# Side-chain requirements of a nanobody interface with a MoaD/ThiS family protein

A surface that mixes hydrocarbon with charge poses a double problem: a binder must cover the nonpolar patches without stripping neighbouring polar groups of water and leaving them unpaired. The site studied here, on a MoaD/ThiS family protein from a Gammaproteobacteria bacterium, was such a surface, largely helical, with leucine, valine and alanine lying beside aspartate and arginine. The binder was a 120-residue nanobody, numbered sequentially along its chain. All structures and effects below were computed, and none was confirmed by experiment.

Target sequence: MAVVILQSDFARRHTGGQTTLEVNASDYGSLLAVLDRRYPGLAVSLGVGMAVAIDGEIFPTPLLQAVGPDSEVHFLPVIGGG

Starting nanobody: QVQLQESGGGLVQPGGSLRLSCTASESSDSLPLYGWYRQISGKERELVARILTSIDGTDYSDSVKGRFTITRDNTKNTVYLQMNSLKRGDTAVYYCNAVDAGYYGYTNIWGQGTQVTVSS

Predicted complex (target, then binder):
Amino acid sequence: MAVVILQSDFARRHTGGQTTLEVNASDYGSLLAVLDRRYPGLAVSLGVGMAVAIDGEIFPTPLLQAVGPDSEVHFLPVIGGG
Amino acid sequence: QVQLQESGGGLVQPGGSLRLSCTASESSDSLPLYGWYRQISGKERELVARILTSIDGTDYSDSVKGRFTITRDNTKNTVYLQMNSLKRGDTAVYYCNAVDAGYYGYTNIWGQGTQVTVSS
């Protein structure tokens, strides 16, 4: 299963404090759909001021990006563009 | 179970345009994720475009970015792929896809496919 890692303040507000989530998905689009089903509204909340890192590579909106069973997916605040 | 029906394929000259449609059955509200895949003869099926329905977020493969646009009409349970500036290399069977998400996993739902042929 892919592992999703959230910052503590975000998790406290949106996932009941769970900072590490396991998701069975083969791409980011499907991963995000599962997360939003599990926590309704999470996809909207993750789209505000966040970037996603998949196995250390940062993407703005990687709906087509492959995710493997050992992948780590981090959501990080977007700093600075203006 | 939700069923997907594609339409809009056909024969077009290079540089031309086509609009594909994909209609989901009325058995569900909107699904969280729709996409278009294509299968070029002799190759594996590849992801072309996706739309995440919660935020209407879209993404495209590099080979079609700037030429293809995915959109959704929630009132008709329909997703579209507008294909402009078509090239011979775009010739493929195009499949509509939807994802039905559960708590821990998901199911892919596929249409039957519609042929797009780009030829002079």

In the starting model, the nanobody's CDR1 lay against target Gly29 and Ala33. CDR2 reached target Asp27, Leu32, Val44, Leu63 and Leu64, while CDR3 spanned target residues from Asn24 to Arg38. This design served as the first lead, and each mutant was built on and compared with the current lead.

## 1. D59N + G105P

Predicted binding was greatly reduced by D59N + G105P. In CDR2, Asp59 had hydrogen-bonded to the backbone of target Leu63 and rested against Leu63 and Leu64; in CDR3, Gly105 had only grazed the target. The mutant could not be placed reliably, so the lost charge and the stiffened backbone remained equally possible causes.

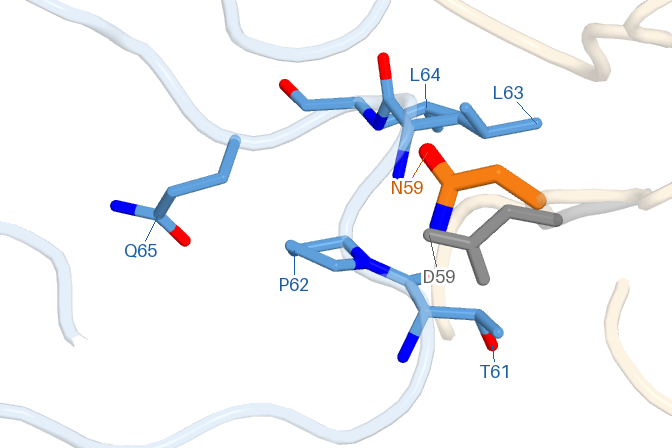
D59N laid onto the earlier pose near target Thr61, Leu63 and Leu64, with the old side chain gray, the new one orange and target residues blue. Only one of the repeated predictions is pictured each time, with dashes for its possible hydrogen bonds; a bond that most other predictions lack is treated as absent in the text.

## 2. Y106W

With Y106W, the modelled interaction became much weaker. Tyr106 of CDR3 had lain against target Ala25, Ser30 and Val34 and hydrogen-bonded to Ser26. No dependable pose emerged for tryptophan, whose larger ring system may not have fitted there.

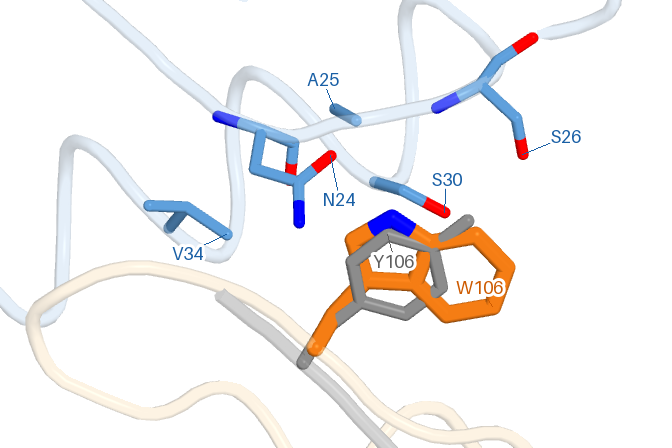
Y106W beside target Ala25, Ser26, Ser30 and Val34.

## 3. Y103D

Y103D left predicted binding essentially unchanged. Tyr103 in CDR3 had leaned on target Arg38 and hydrogen-bonded to it through its backbone, whereas aspartate merely brushed Arg37. Despite the complementary charge, no salt bridge appeared, and the starting design remained the lead.

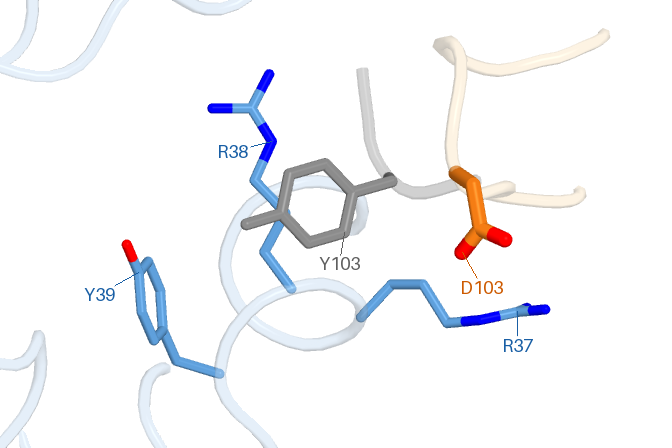
Y103D near target Arg37 and Arg38.

## 4. L33V + Y103K

The predicted effect of L33V + Y103K was negative. Val33 in CDR1 still met target Gly29, and Lys103 kept tyrosine's contacts with target Arg38. Elsewhere, binder Asp59 reached target Thr61, but binder Arg50 lost its hydrogen bond to target Leu63, and Tyr106 left target Val34. A shorter side chain at 33 or a positive charge beside the arginines could have been responsible.

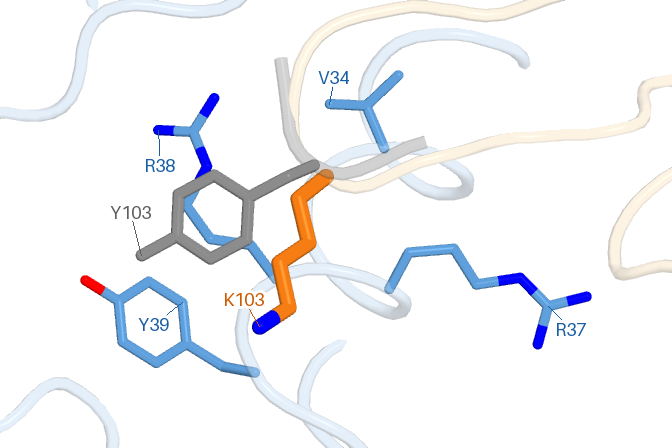
Y103K near target Val34, Arg37 and Arg38.

## 5. R50L

R50L sharply weakened the modelled interaction. Arg50 in CDR2 had formed a salt bridge with target Asp27, hydrogen-bonded to the Leu63 backbone and lain along Leu63 and Leu64. Leucine can supply hydrocarbon but neither polar interaction, which probably explains why the pose became uncertain.

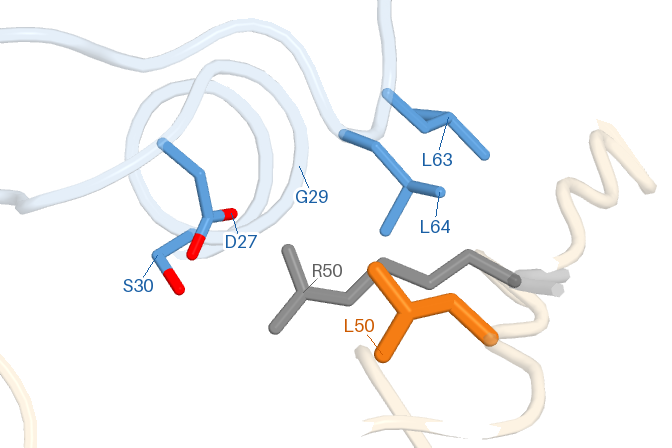
R50L beside target Asp27, Leu63 and Leu64.

## 6. Y106S

Y106S had no appreciable predicted effect and was not retained. The CDR3 tyrosine's contacts with target Ala25, Ser26, Ser30 and Val34 gave way to a hydrogen bond between the backbones of Ser106 and target Asn24. The ring thus appeared dispensable, suggesting that tryptophan had suffered from its bulk.

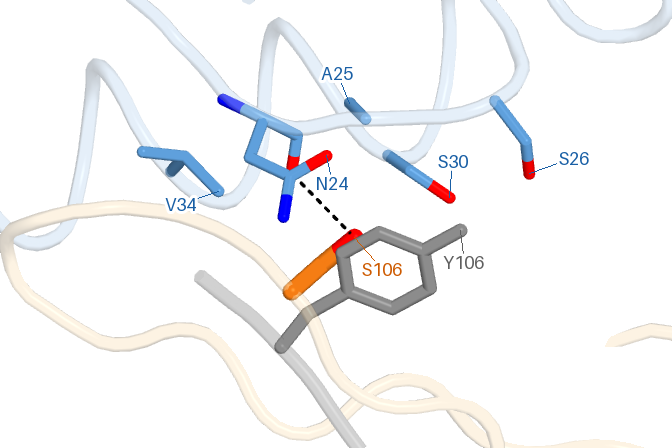
Y106S near target Asn24, Ser26 and Val34.

## 7. Y103P

Predicted binding was improved by Y103P, and this mutant became the current lead. Pro103 preserved the backbone hydrogen bond to target Arg38 and nestled against both Arg37 and Arg38. Its compact ring plausibly suited the arginines' aliphatic stems while restraining CDR3, a combination that tyrosine, aspartate and lysine did not offer.

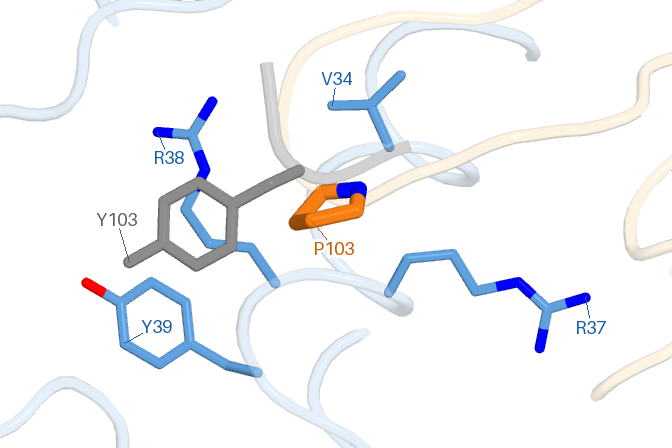
Y103P beside target Arg37 and Arg38.

## 8. Y104F

After Y104F, the modelled interaction was about as strong as before. In the current lead, Tyr104 of CDR3 rested on target Arg38, and phenylalanine did likewise. The hydroxyl seemed to contribute little, and the lead kept its tyrosine.

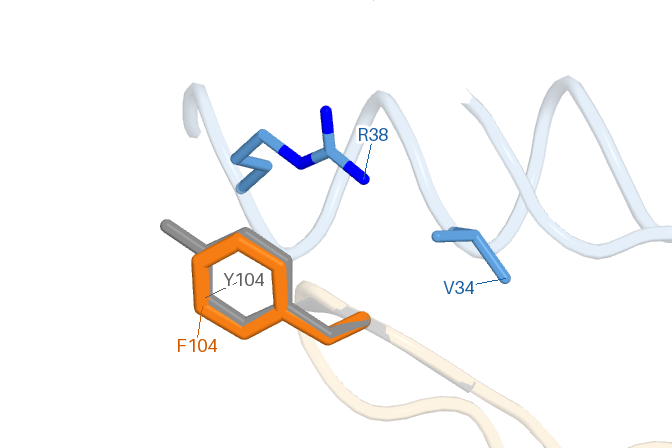
Y104F near target Val34 and Arg38.

## 9. T58I + G102W

T58I + G102W strengthened the modelled interaction, and both substitutions were carried forward. Ile58 in CDR2 only skimmed target Leu63, much as threonine had, while Trp102 in CDR3 stayed as marginal to target Val34 and Arg37 as glycine. Binder Ile55 gained target Gly47 and binder Asp59 gained Thr61, although Arg50 left target Leu64. The benefit may have been indirect and could not be assigned to either substitution.

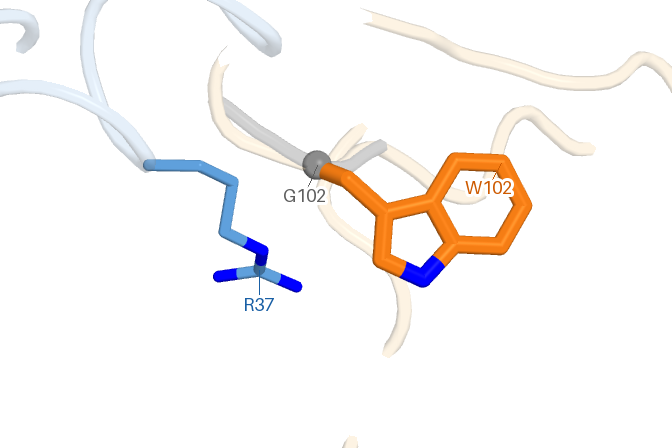
G102W near target Arg37.

## 10. L33H + W102D + Y106L

For L33H + W102D + Y106L, the predicted effect was strongly negative. The substitutions put a polar ring where CDR1 had covered target Gly29, added a charge at the edge of CDR3, and removed Tyr106's hydrogen bonds to target Ser26. With no trustworthy pose, their contributions could not be separated, although serine had shown that tyrosine itself was not essential.

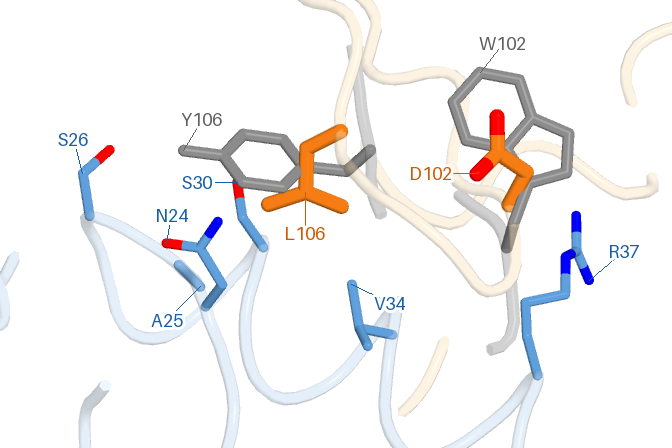
Y106L and W102D laid onto the earlier pose near target Ser26, Ser30, Val34 and Arg37.

## 11. S30L

Predicted binding was unchanged by S30L, which was set aside. Neither serine nor leucine at this CDR1 position made lasting contact, so the added hydrocarbon had no evident partner. Binder Ile55 slipped off target Gly47 without apparent cost.

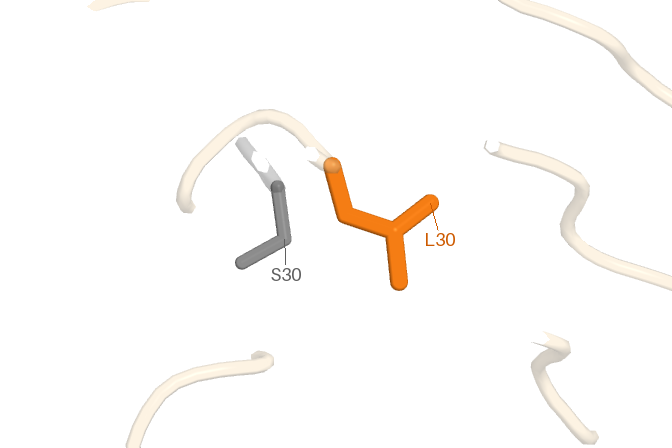
S30L, with no target residue close enough to be drawn.

## 12. G57L + Y106S

G57L + Y106S was neutral in the predictions, and the current lead stood. Leu57 in CDR2 settled against target Leu63, which glycine had scarcely reached. Ser106 surrendered tyrosine's packing and its hydrogen bonds to target Ser26, keeping only faint contact with Asn24, Ser30 and Val34 of the target.

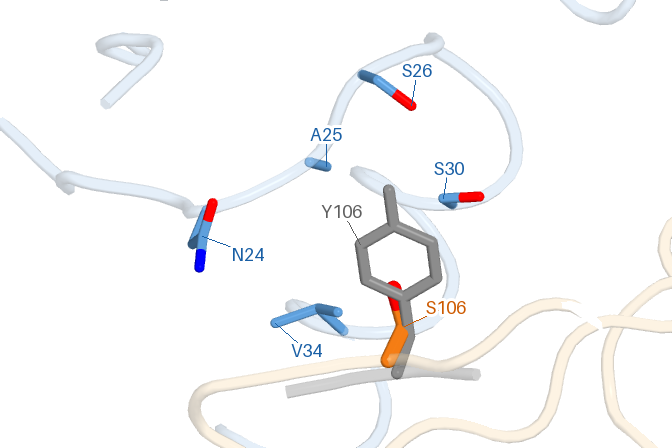
Y106S near target Asn24, Ser26, Ser30 and Val34.

## 13. L52M + I55N + D59Y

The modelled interaction became far weaker with L52M + I55N + D59Y, all in CDR2. Position 52 shifted from target Leu63 to Leu32 and Ala33. Asn55 abandoned isoleucine's contacts with target Val44 and Gly47 and just reached Ala43. Tyr59 still lay on target Leu63 and Leu64 but lost Thr61 and the hydrogen bond to the Leu63 backbone. Losing nonpolar cover and a polar anchor together was a plausible cause, though neither loss was isolated.

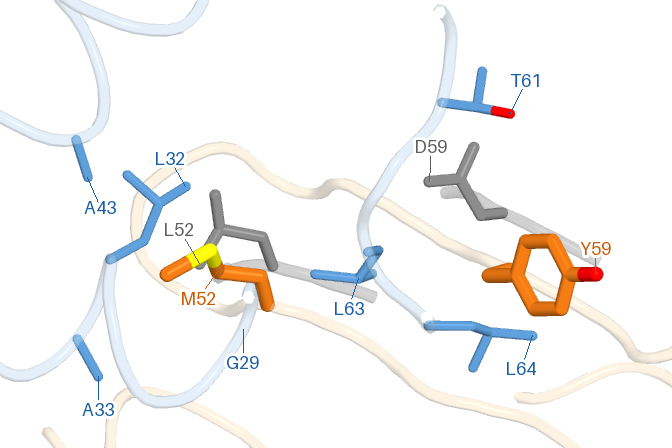
D59Y and L52M near target Leu32, Ala33, Thr61, Leu63 and Leu64.

## 14. L52I + W102Q + G105I

L52I + W102Q + G105I made little difference to predicted binding and was not adopted. Ile52 in CDR2 kept target Leu63 and added Leu32, while binder Ile55 left target Gly47. In CDR3, Gln102 and Ile105 remained peripheral to target Val34, like their predecessors. In this combination, at least, tryptophan was unnecessary at 102 and glycine at 105.

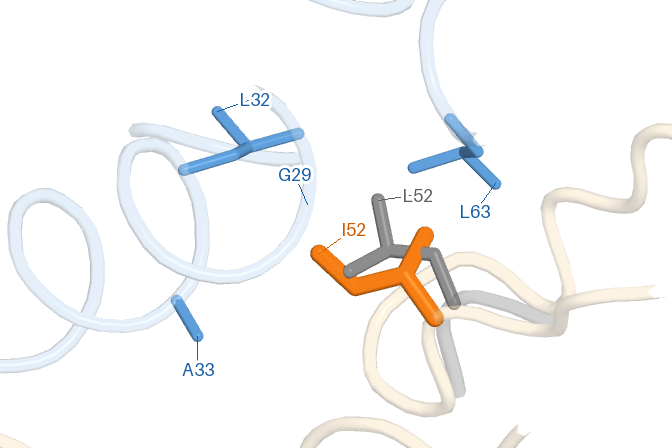
L52I beside target Leu32, Ala33 and Leu63.

## 15. P32G + D56G + P103D

P32G + D56G + P103D caused a large fall in predicted binding. Gly32 in CDR1 lost proline's contact with target Ala33, while position 56 in CDR2 had no steady partner before or after. Asp103 retained the backbone hydrogen bond to target Arg38 but not the packing against Arg37 and Arg38, and binder Ile55 left target Gly47. Removing two prolines and introducing two glycines may also have loosened the loops.

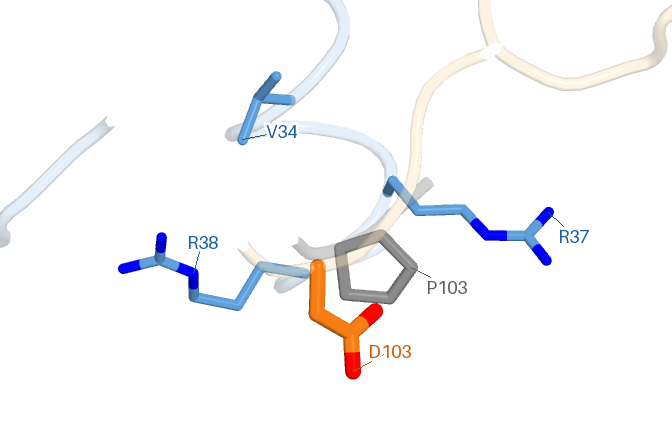
P103D near target Val34, Arg37 and Arg38.

## 16. R50N

The predicted effect of R50N was severely negative. Asparagine maintained the CDR2 hydrogen bond to the backbone of target Leu63 and touched Leu63 and Leu64, but the salt bridge to Asp27 vanished. Other contacts were reshuffled, with binder Asp59 losing target Thr61 and binder Leu52 gaining target Ala33. Together with R50L, this pointed to the charge pair as arginine's key contribution.

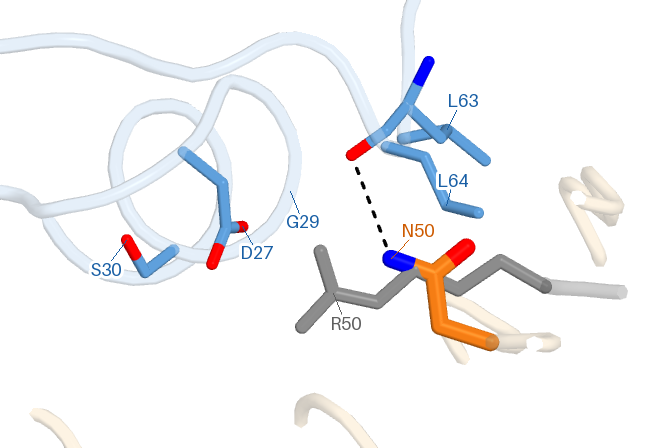
R50N near target Asp27, Leu63 and Leu64.

## 17. I58G

I58G neither strengthened nor weakened the modelled interaction noticeably, so isoleucine stayed. Its slight contact from CDR2 to target Leu63 disappeared. Binder Ser30 and Pro32 reached target Arg37, and target Leu64 exchanged binder Asp59 for Arg50. The side chain at 58 apparently contributed little directly.

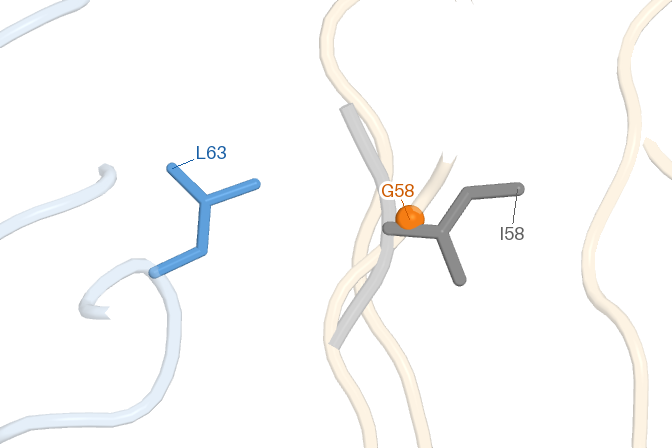
I58G near target Leu63.

## 18. S30L + G57L + Y106S

With S30L + G57L + Y106S, predicted binding was improved, and all three substitutions entered the lead. Leu30 in CDR1 had no stable partner, Leu57 in CDR2 covered target Leu63, and Ser106 in CDR3 traded tyrosine's contacts for light ones. Binder Leu52 moved from target Leu63 to Ala33, while binder Pro32 and Ile55 lost target Ala33 and Gly47, respectively. S30L and G57L + Y106S had each been neutral on the same lead, and the contacts did not explain their joint benefit.

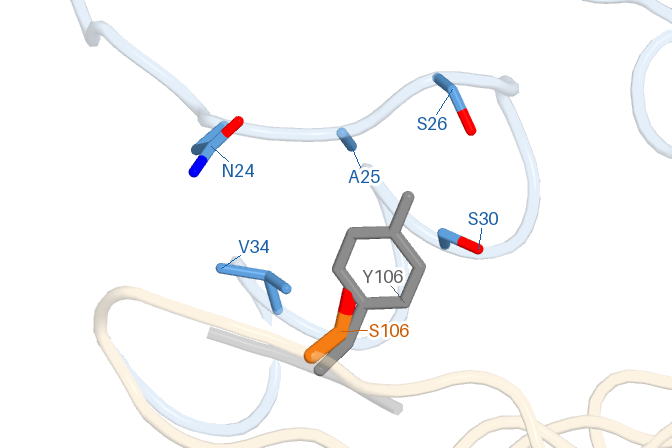
Y106S near target Asn24, Ser30 and Val34.

## The resulting design and the preferences of the site

The best design carried S30L + G57L + T58I + G102W + Y103P + Y106S. Its interface was modelled with confidence, and its predicted binding was greatly improved over the start.

Final nanobody: QVQLQESGGGLVQPGGSLRLSCTASESSDLLPLYGWYRQISGKERELVARILTSIDLIDYSDSVKGRFTITRDNTKNTVYLQMNSLKRGDTAVYYCNAVDAWPYGSTNIWGQGTQVTVSS

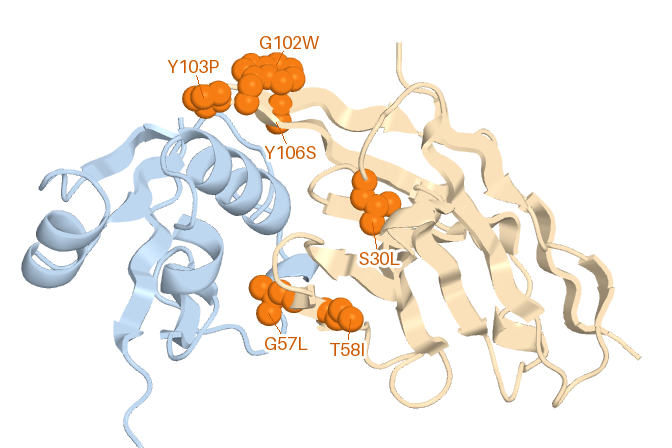
The whole final complex, with the target pale blue, the binder pale orange and side chains that differ from the start shown as orange spheres.

The predictions favored, most clearly, arginine at binder position 50, paired with target Asp27 and bonded to the Leu63 backbone. Asp59 bonded to the same target residue and seemed worth keeping, although it was never changed alone. Aliphatic binder residues surrounded these anchors: Leu33 on target Gly29, framework Leu47 on target Leu64, Leu52 on target Leu32 and Ala33, Ile55 on target Ala43 and Val44, and Leu57 on target Leu63.

In CDR3, the predictions favored proline at 103 against target Arg37 and Arg38. It was flanked by Ala101, which met target Ala33 and Val34 and hydrogen-bonded through its backbone to Arg37, and by tyrosine or phenylalanine at 104 on target Arg38. Binder positions 30, 58 and 102 were more permissive, and serine sufficed at 106.

The predictions argued against neutral residues at 50 and tryptophan at 106. More tentatively, because the evidence came from combined substitutions, they also disfavored replacing Leu33 or Asp59, placing a polar side chain at 55, and removing the loop prolines.